The target is GTP cyclohydrolase from Pseudomonadota: MSKTLYLVDLSYIRPLSDVDMYRDQHIEFLNEFYGQGNFICSGPKSPRTGGVILAQAPSKEALLKILEKDPFHQEKIAQYQITEFTPAMFSDSFKNVMA

The starting design is a 94-residue minibinder: MSLLERLAEQIGRETRAQLRVEVKKVLAENAGKSAAERRALVREVQRRIVRKAIEAADEIKAAAGGGGEELERAFAREMKLVRAELRRLKALIR

The two are predicted to dock like this:
Amino acid sequence: MSKTLYLVDLSYIRPLSDVDMYRDQHIEFLNEFYGQGNFICSGPKSPRTGGVILAQAPSKEALLKILEKDPFHQEKIAQYQITEFTPAMFSDSFKNVMA
Amino acid sequence: MSLLERLAEQIGRETRAQLRVEVKKVLAENAGKSAAERRALVREVQRRIVRKAIEAADEIKAAAGGGGEELERAFAREMKLVRAELRRLKALIR
């Protein structure tokens, strides 16, 4: 049974001082959707130009509705690029993190 | 201290003053609500007031034509003080 994953690439379009003002609210958003099982992992890019979220959702449309709740989206802090893919290969330990 | 630094500091002081007034008002008006509900209300106050501060800094940058890096550094220092004030105000939620 194949699973669809989404790689969400956030790129900051505001200075880091603006990003930092909404960072705690962004983390609260992430924790909500970690709790609901939609987000698998996430983190800042190196260098700190944005972030990445590995996500699962019933559809791309469902994921877009989730992302609309992100303060970084609502306050125009970041722009998003979404790549949909179906993992063809993965480690044995990764099987346990997919829903 | 430069004019841009002075303007950034004024925005920071006004923002902290507005936050103190509006956060305490929202918490008092909603004392009967859950901590989670009160946190959400404070988040909305924070977003509104911080957005105004950011917009004010953007207007100064546009009007100045130059000195954007100086303004950004001064504003970043002020926003650090705003974040510290928010932390203190959020500690009032039980």

Binding has not been measured, so every structure and outcome here is a computed prediction.

The R51Y variant's affinity is estimated to be lower than that of the starting design. In the binder's second helix, R51 forms a salt bridge with target E75. Tyrosine gets no reliable placement, but I suspect its ring is a poor substitute for a flexible polar partner to that carboxylate. The start remains the working design.

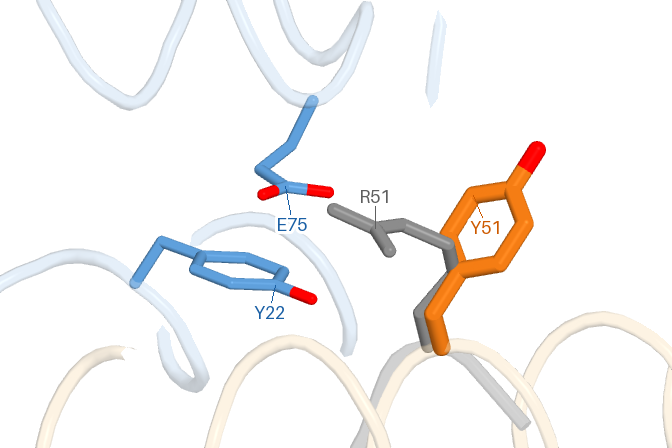
R51Y beside target Y22 and E75, with the old side chain gray, the new one orange and target residues blue. These views use one predicted model apiece and draw its polar contacts as dashes; the text follows the consensus of the predictions, so the two can differ.

The way I see it, Q46K with R47K is a predicted loss for binding. Binder Q46 hydrogen-bonds to target Q25 and the M21 backbone, while R47 lies against target Y22, Q25 and E75, hydrogen-bonding to Q74 and salt-bridging to E75. The new pose is uncertain, but lysines probably cannot reproduce that network.

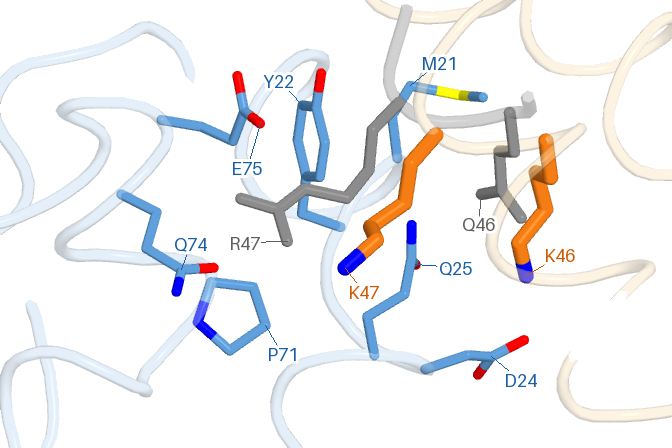
Q46K and R47K with target M21, Y22, Q25, Q74 and E75.

For R47N with V82W, predicted affinity points down. Asparagine is probably too short for arginine's contacts, and tryptophan may crowd target M21, which V82 touches from the third helix. With no dependable pose, I cannot divide the blame.

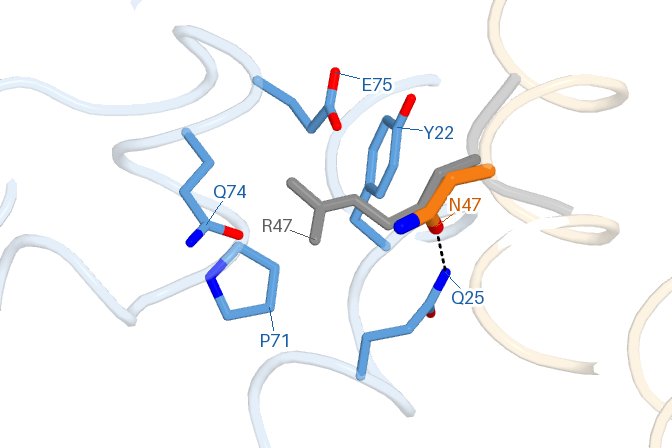
R47N with target Y22, Q25, Q74 and E75.

Here I54T with R83T lowers modelled binding. Binder I54 rests on target D18, while R83 lies along target D20 and M21 and pairs with the D20 charge. The smaller threonines may leave these surfaces less covered, though their positions are unresolved.

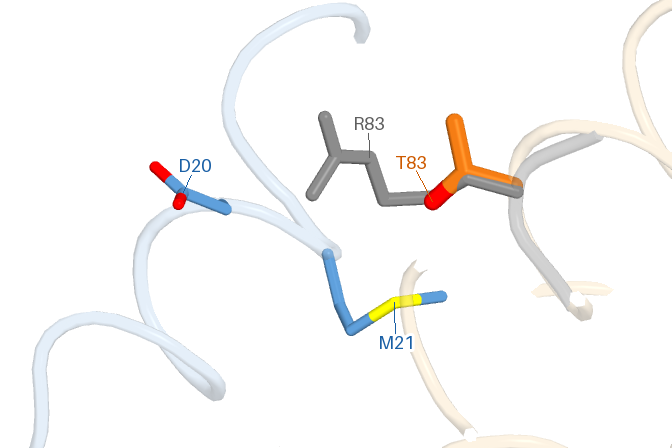
R83T, overlaid on the working design's pose, with target D20 and M21.

After D58A, the binder is expected to bind more loosely. Alanine cannot make the salt bridge from D58, in the second helix, to target R14, and the complex is no longer confidently placed. Since this replacement comes alone, I infer that the charge pair matters.

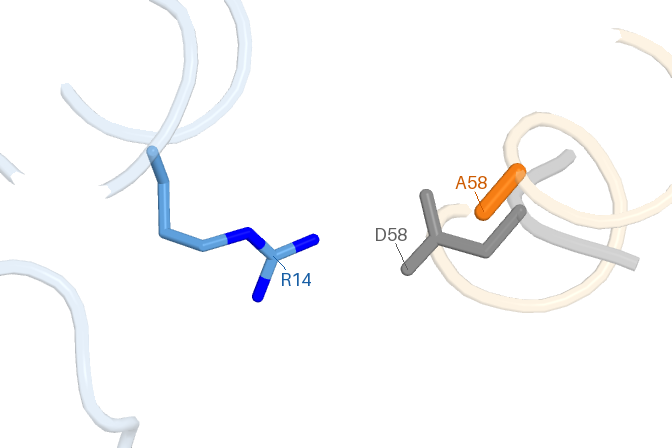
D58A with target R14.

The variant carrying R47Q and R51G has a lower estimated affinity than the working design. Both binder arginines that pair with target E75 are gone, and glycine may also loosen the helix. No clear binding geometry emerges.

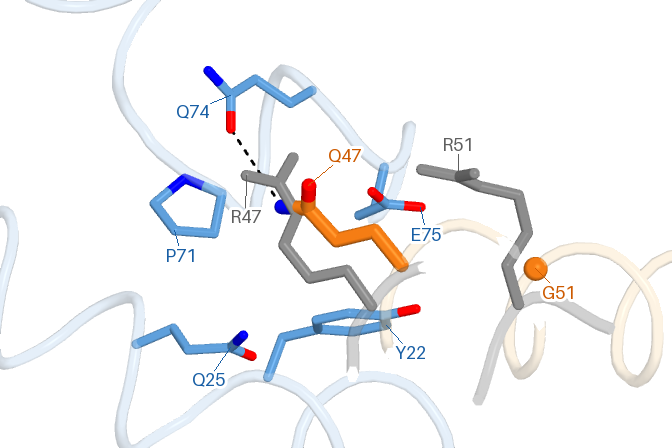
R47Q and R51G with target Y22, Q25, Q74 and E75.

I read Q46N with I54N as a loss for computed binding. The pose is unreliable, but the shorter amide at 46 may fall short of target Q25 and the M21 backbone, while N54 gives up the branched hydrocarbon that sat against target D18.

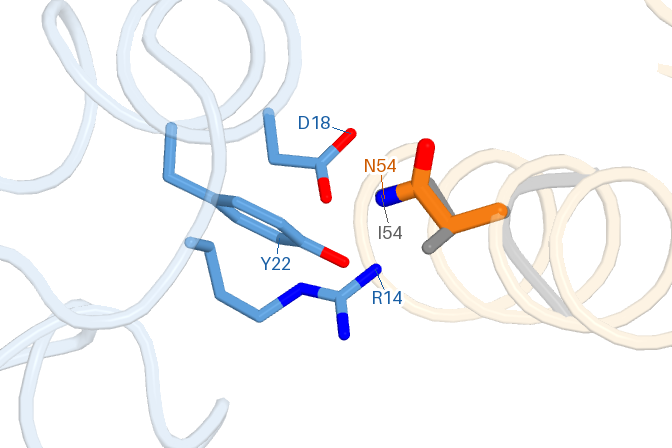
I54N, overlaid on the working design's pose, with target R14, D18 and Y22.

With R43M and D58H, the affinity prediction goes down. Binder R43 leans on target Q25, and D58 pairs with target R14; neither new side chain can be placed with confidence. Given D58A, losing the acid could be explanation enough, so methionine's effect remains open.

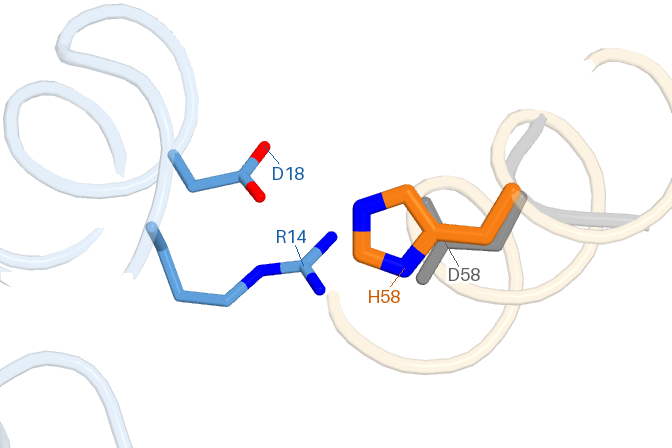
D58H, overlaid on the working design's pose, with target R14 and D18.

Here A57R raises predicted binding. Alanine at this second-helix position has no lasting contact with the target, whereas arginine reaches target D18 and forms a salt bridge. It also approaches the positive charge of target R14, but the attraction apparently outweighs that repulsion. A57R joins the working design.

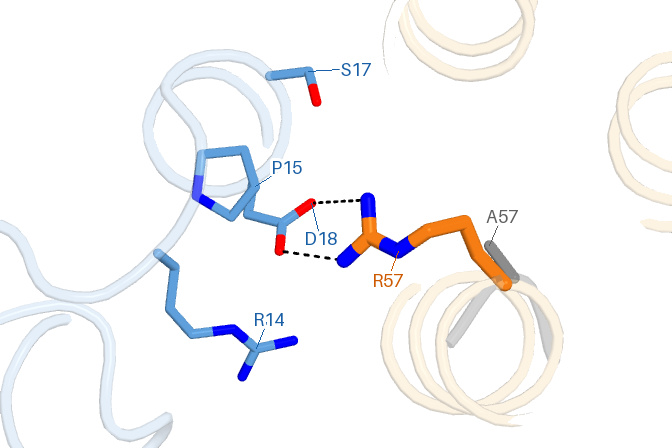
A57R with target R14, P15, S17 and D18.

After I54K with A76S, the binder is expected to bind far more loosely. In the working design, I54 packs against target D18 and Y22, while A76, in the third helix, only grazes target S17. The variant has no trustworthy pose. I suspect the lysine, which trades hydrophobic packing for another positive charge near binder R57.

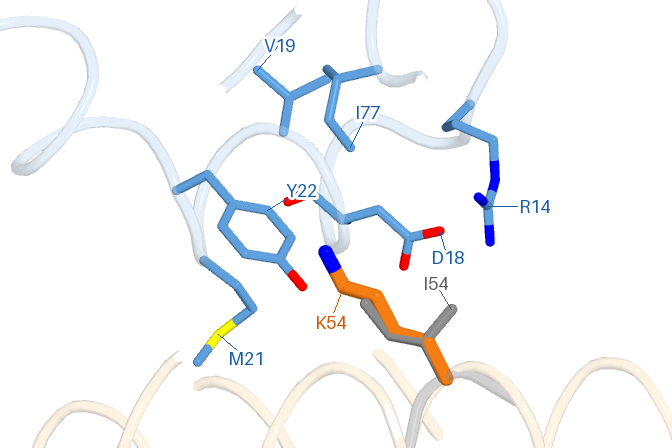
I54K, overlaid on the working design's pose, with target R14, D18, M21 and Y22.

The A76T variant's affinity is estimated to be below the working design's. Threonine makes fuller contact with target S17 than alanine does, but binder E72 loses its packing against target P15. Added bulk here may nudge the neighbouring helical turn away.

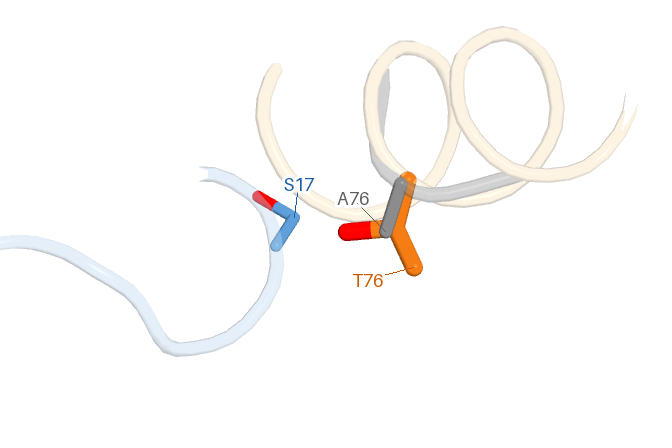
A76T with target S17.

To my eye, R51N is a non-event for predicted binding. The salt bridge to target E75 gives way to hydrogen bonds with target Y22 and E75, so a neutral polar partner seems sufficient. Binder Q46 gains a hydrogen bond to target Q25, while binder R43, R47 and V50 lose contacts with target E28, Q74 and Y22, respectively. The working design keeps R51.

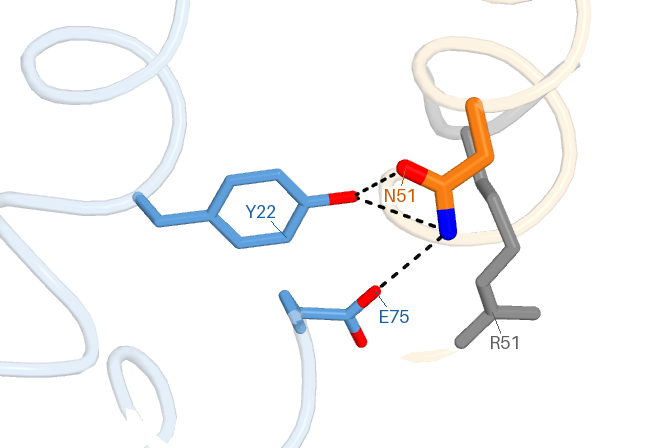
R51N with target Y22 and E75.

For D58Q with F75T, computed affinity is sharply down, and the pose is undetermined. Glutamine removes the charge facing target R14. Binder F75 only brushes target S17 and D18, but its ring might support the binder's own fold, so either replacement could contribute.

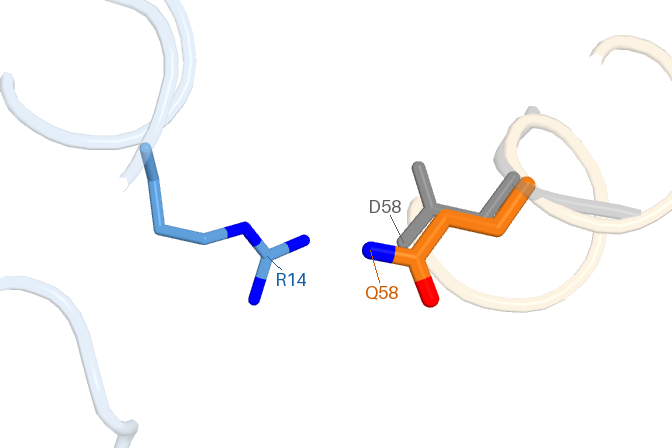
D58Q, overlaid on the working design's pose, with target R14.

Here A76S with E78D lowers modelled binding. Serine skims target S17 just as alanine does, and neither acid at binder position 78 holds a target contact. Binder R47 loses its hydrogen bond to target Q74, yet binder E72 gains one to target S17, and binder R87 pairs with target D24. These contacts do not clearly explain the decline.

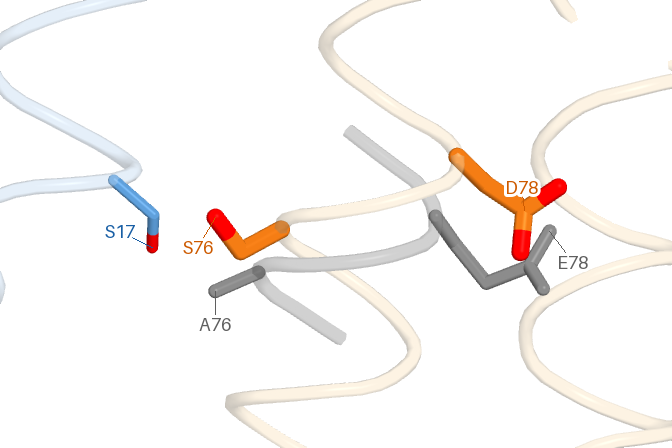
A76S and E78D with target S17.

After R83L, the binder is predicted to bind tighter. In the working design, R83 lies against target D20 and M21 without the salt bridge it had at the start. Leucine keeps the M21 contact, and a compact hydrophobic side chain plausibly suits methionine better than an unpaired charge does. R83L is carried forward.

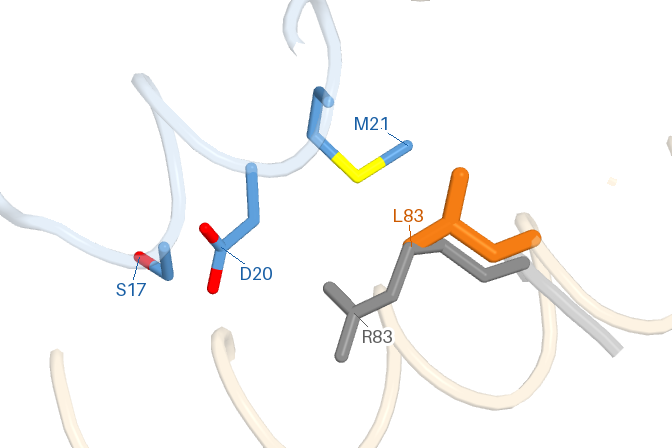
R83L with target S17, D20 and M21.

The L83F variant's affinity is estimated to be far lower than the working design's. Leucine sits against target M21, whereas phenylalanine yields no convincing pose. Hydrophobicity alone seems insufficient, and the rigid ring may be too large for the space.

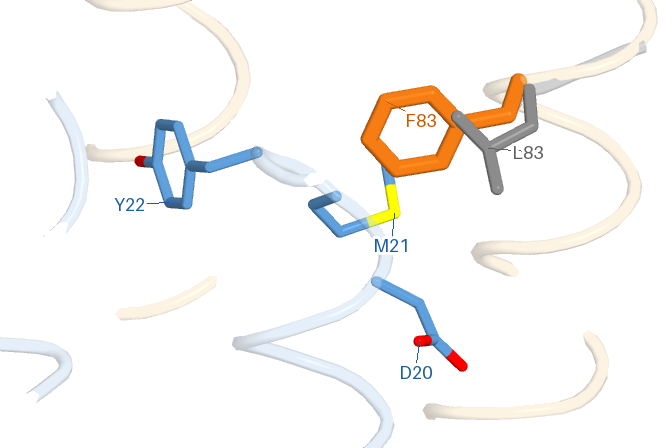
L83F, overlaid on the working design's pose, with target D20, M21 and Y22.

As I see it, R43A with E72Q is a gain for predicted binding. Alanine gives up arginine's packing and salt bridge with target E28, but stays against target Q25 and adds a backbone hydrogen bond to it. In the third helix, where E72 hardly reaches target P15, Q72 packs against it and hydrogen-bonds to target S17. Both enter the working design, and neither can claim the credit alone.

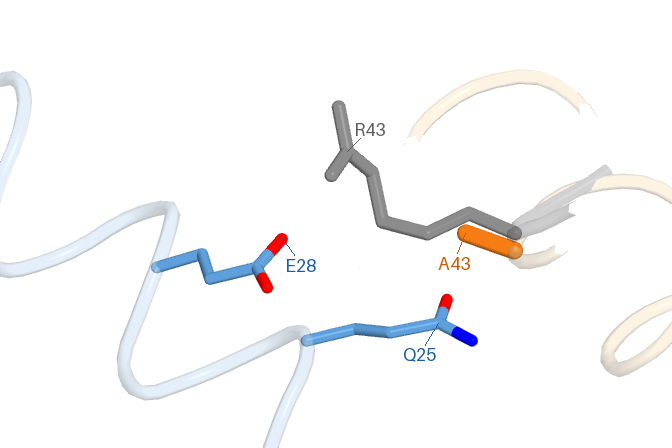
R43A with target Q25 and E28.

With A43N and G66Q, the affinity prediction goes up. Asparagine retains the contacts with target Q25 and adds a hydrogen bond to target E28. Binder position 66 lies in a loop and has no persistent target contact either way. The new hydrogen bond is a tempting explanation, but an effect through the loop cannot be excluded. Both replacements are kept.

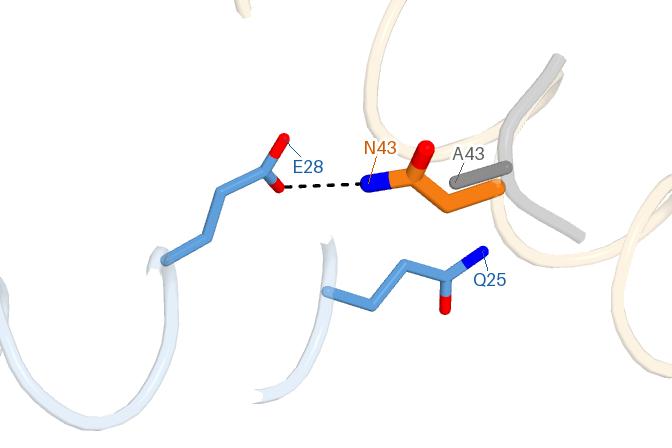
A43N with target Q25 and E28.

That last variant is the best overall. It differs from the start by R43N, A57R, G66Q, E72Q and R83L, and is predicted to bind far better, with a confidently modelled interface.

Its sequence is: MSLLERLAEQIGRETRAQLRVEVKKVLAENAGKSAAERRALVNEVQRRIVRKAIEARDEIKAAAGQGGEELQRAFAREMKLVLAELRRLKALIR

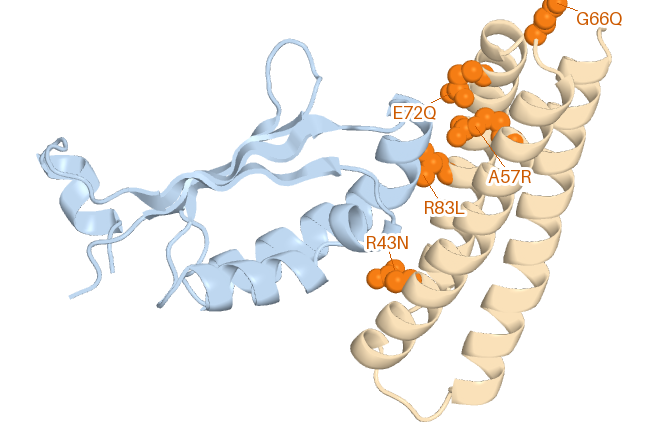
The final complex, with the target pale blue, the binder pale orange and side chains that differ from the start as orange spheres.

The predictions favor a second helix that matches the target's charges: an acid at binder 58 for target R14, arginine at 57 for target D18, and arginine at 47 for target E75, with packing against Y22. Binder 51 accepts arginine or asparagine as another partner for target E75. Glutamine at binder 46 reaches target Q25 and the M21 backbone, and neutral amides fit at the ends of the site, with binder N43 by target Q25 and E28 and binder Q72 by target P15 and S17, although neither of those two is tested alone.

In the middle, the predictions favor aliphatic side chains of moderate size. Binder V50, M79, V82 and L83 gather around target M21, with binder I54 alongside on target D18. They argue against aromatic rings at binder 51 or 83, threonine at 76, and removing the charge at 58. Replacing binder Q46, R47 or I54 also looks unfavorable, though that evidence comes entirely from paired replacements.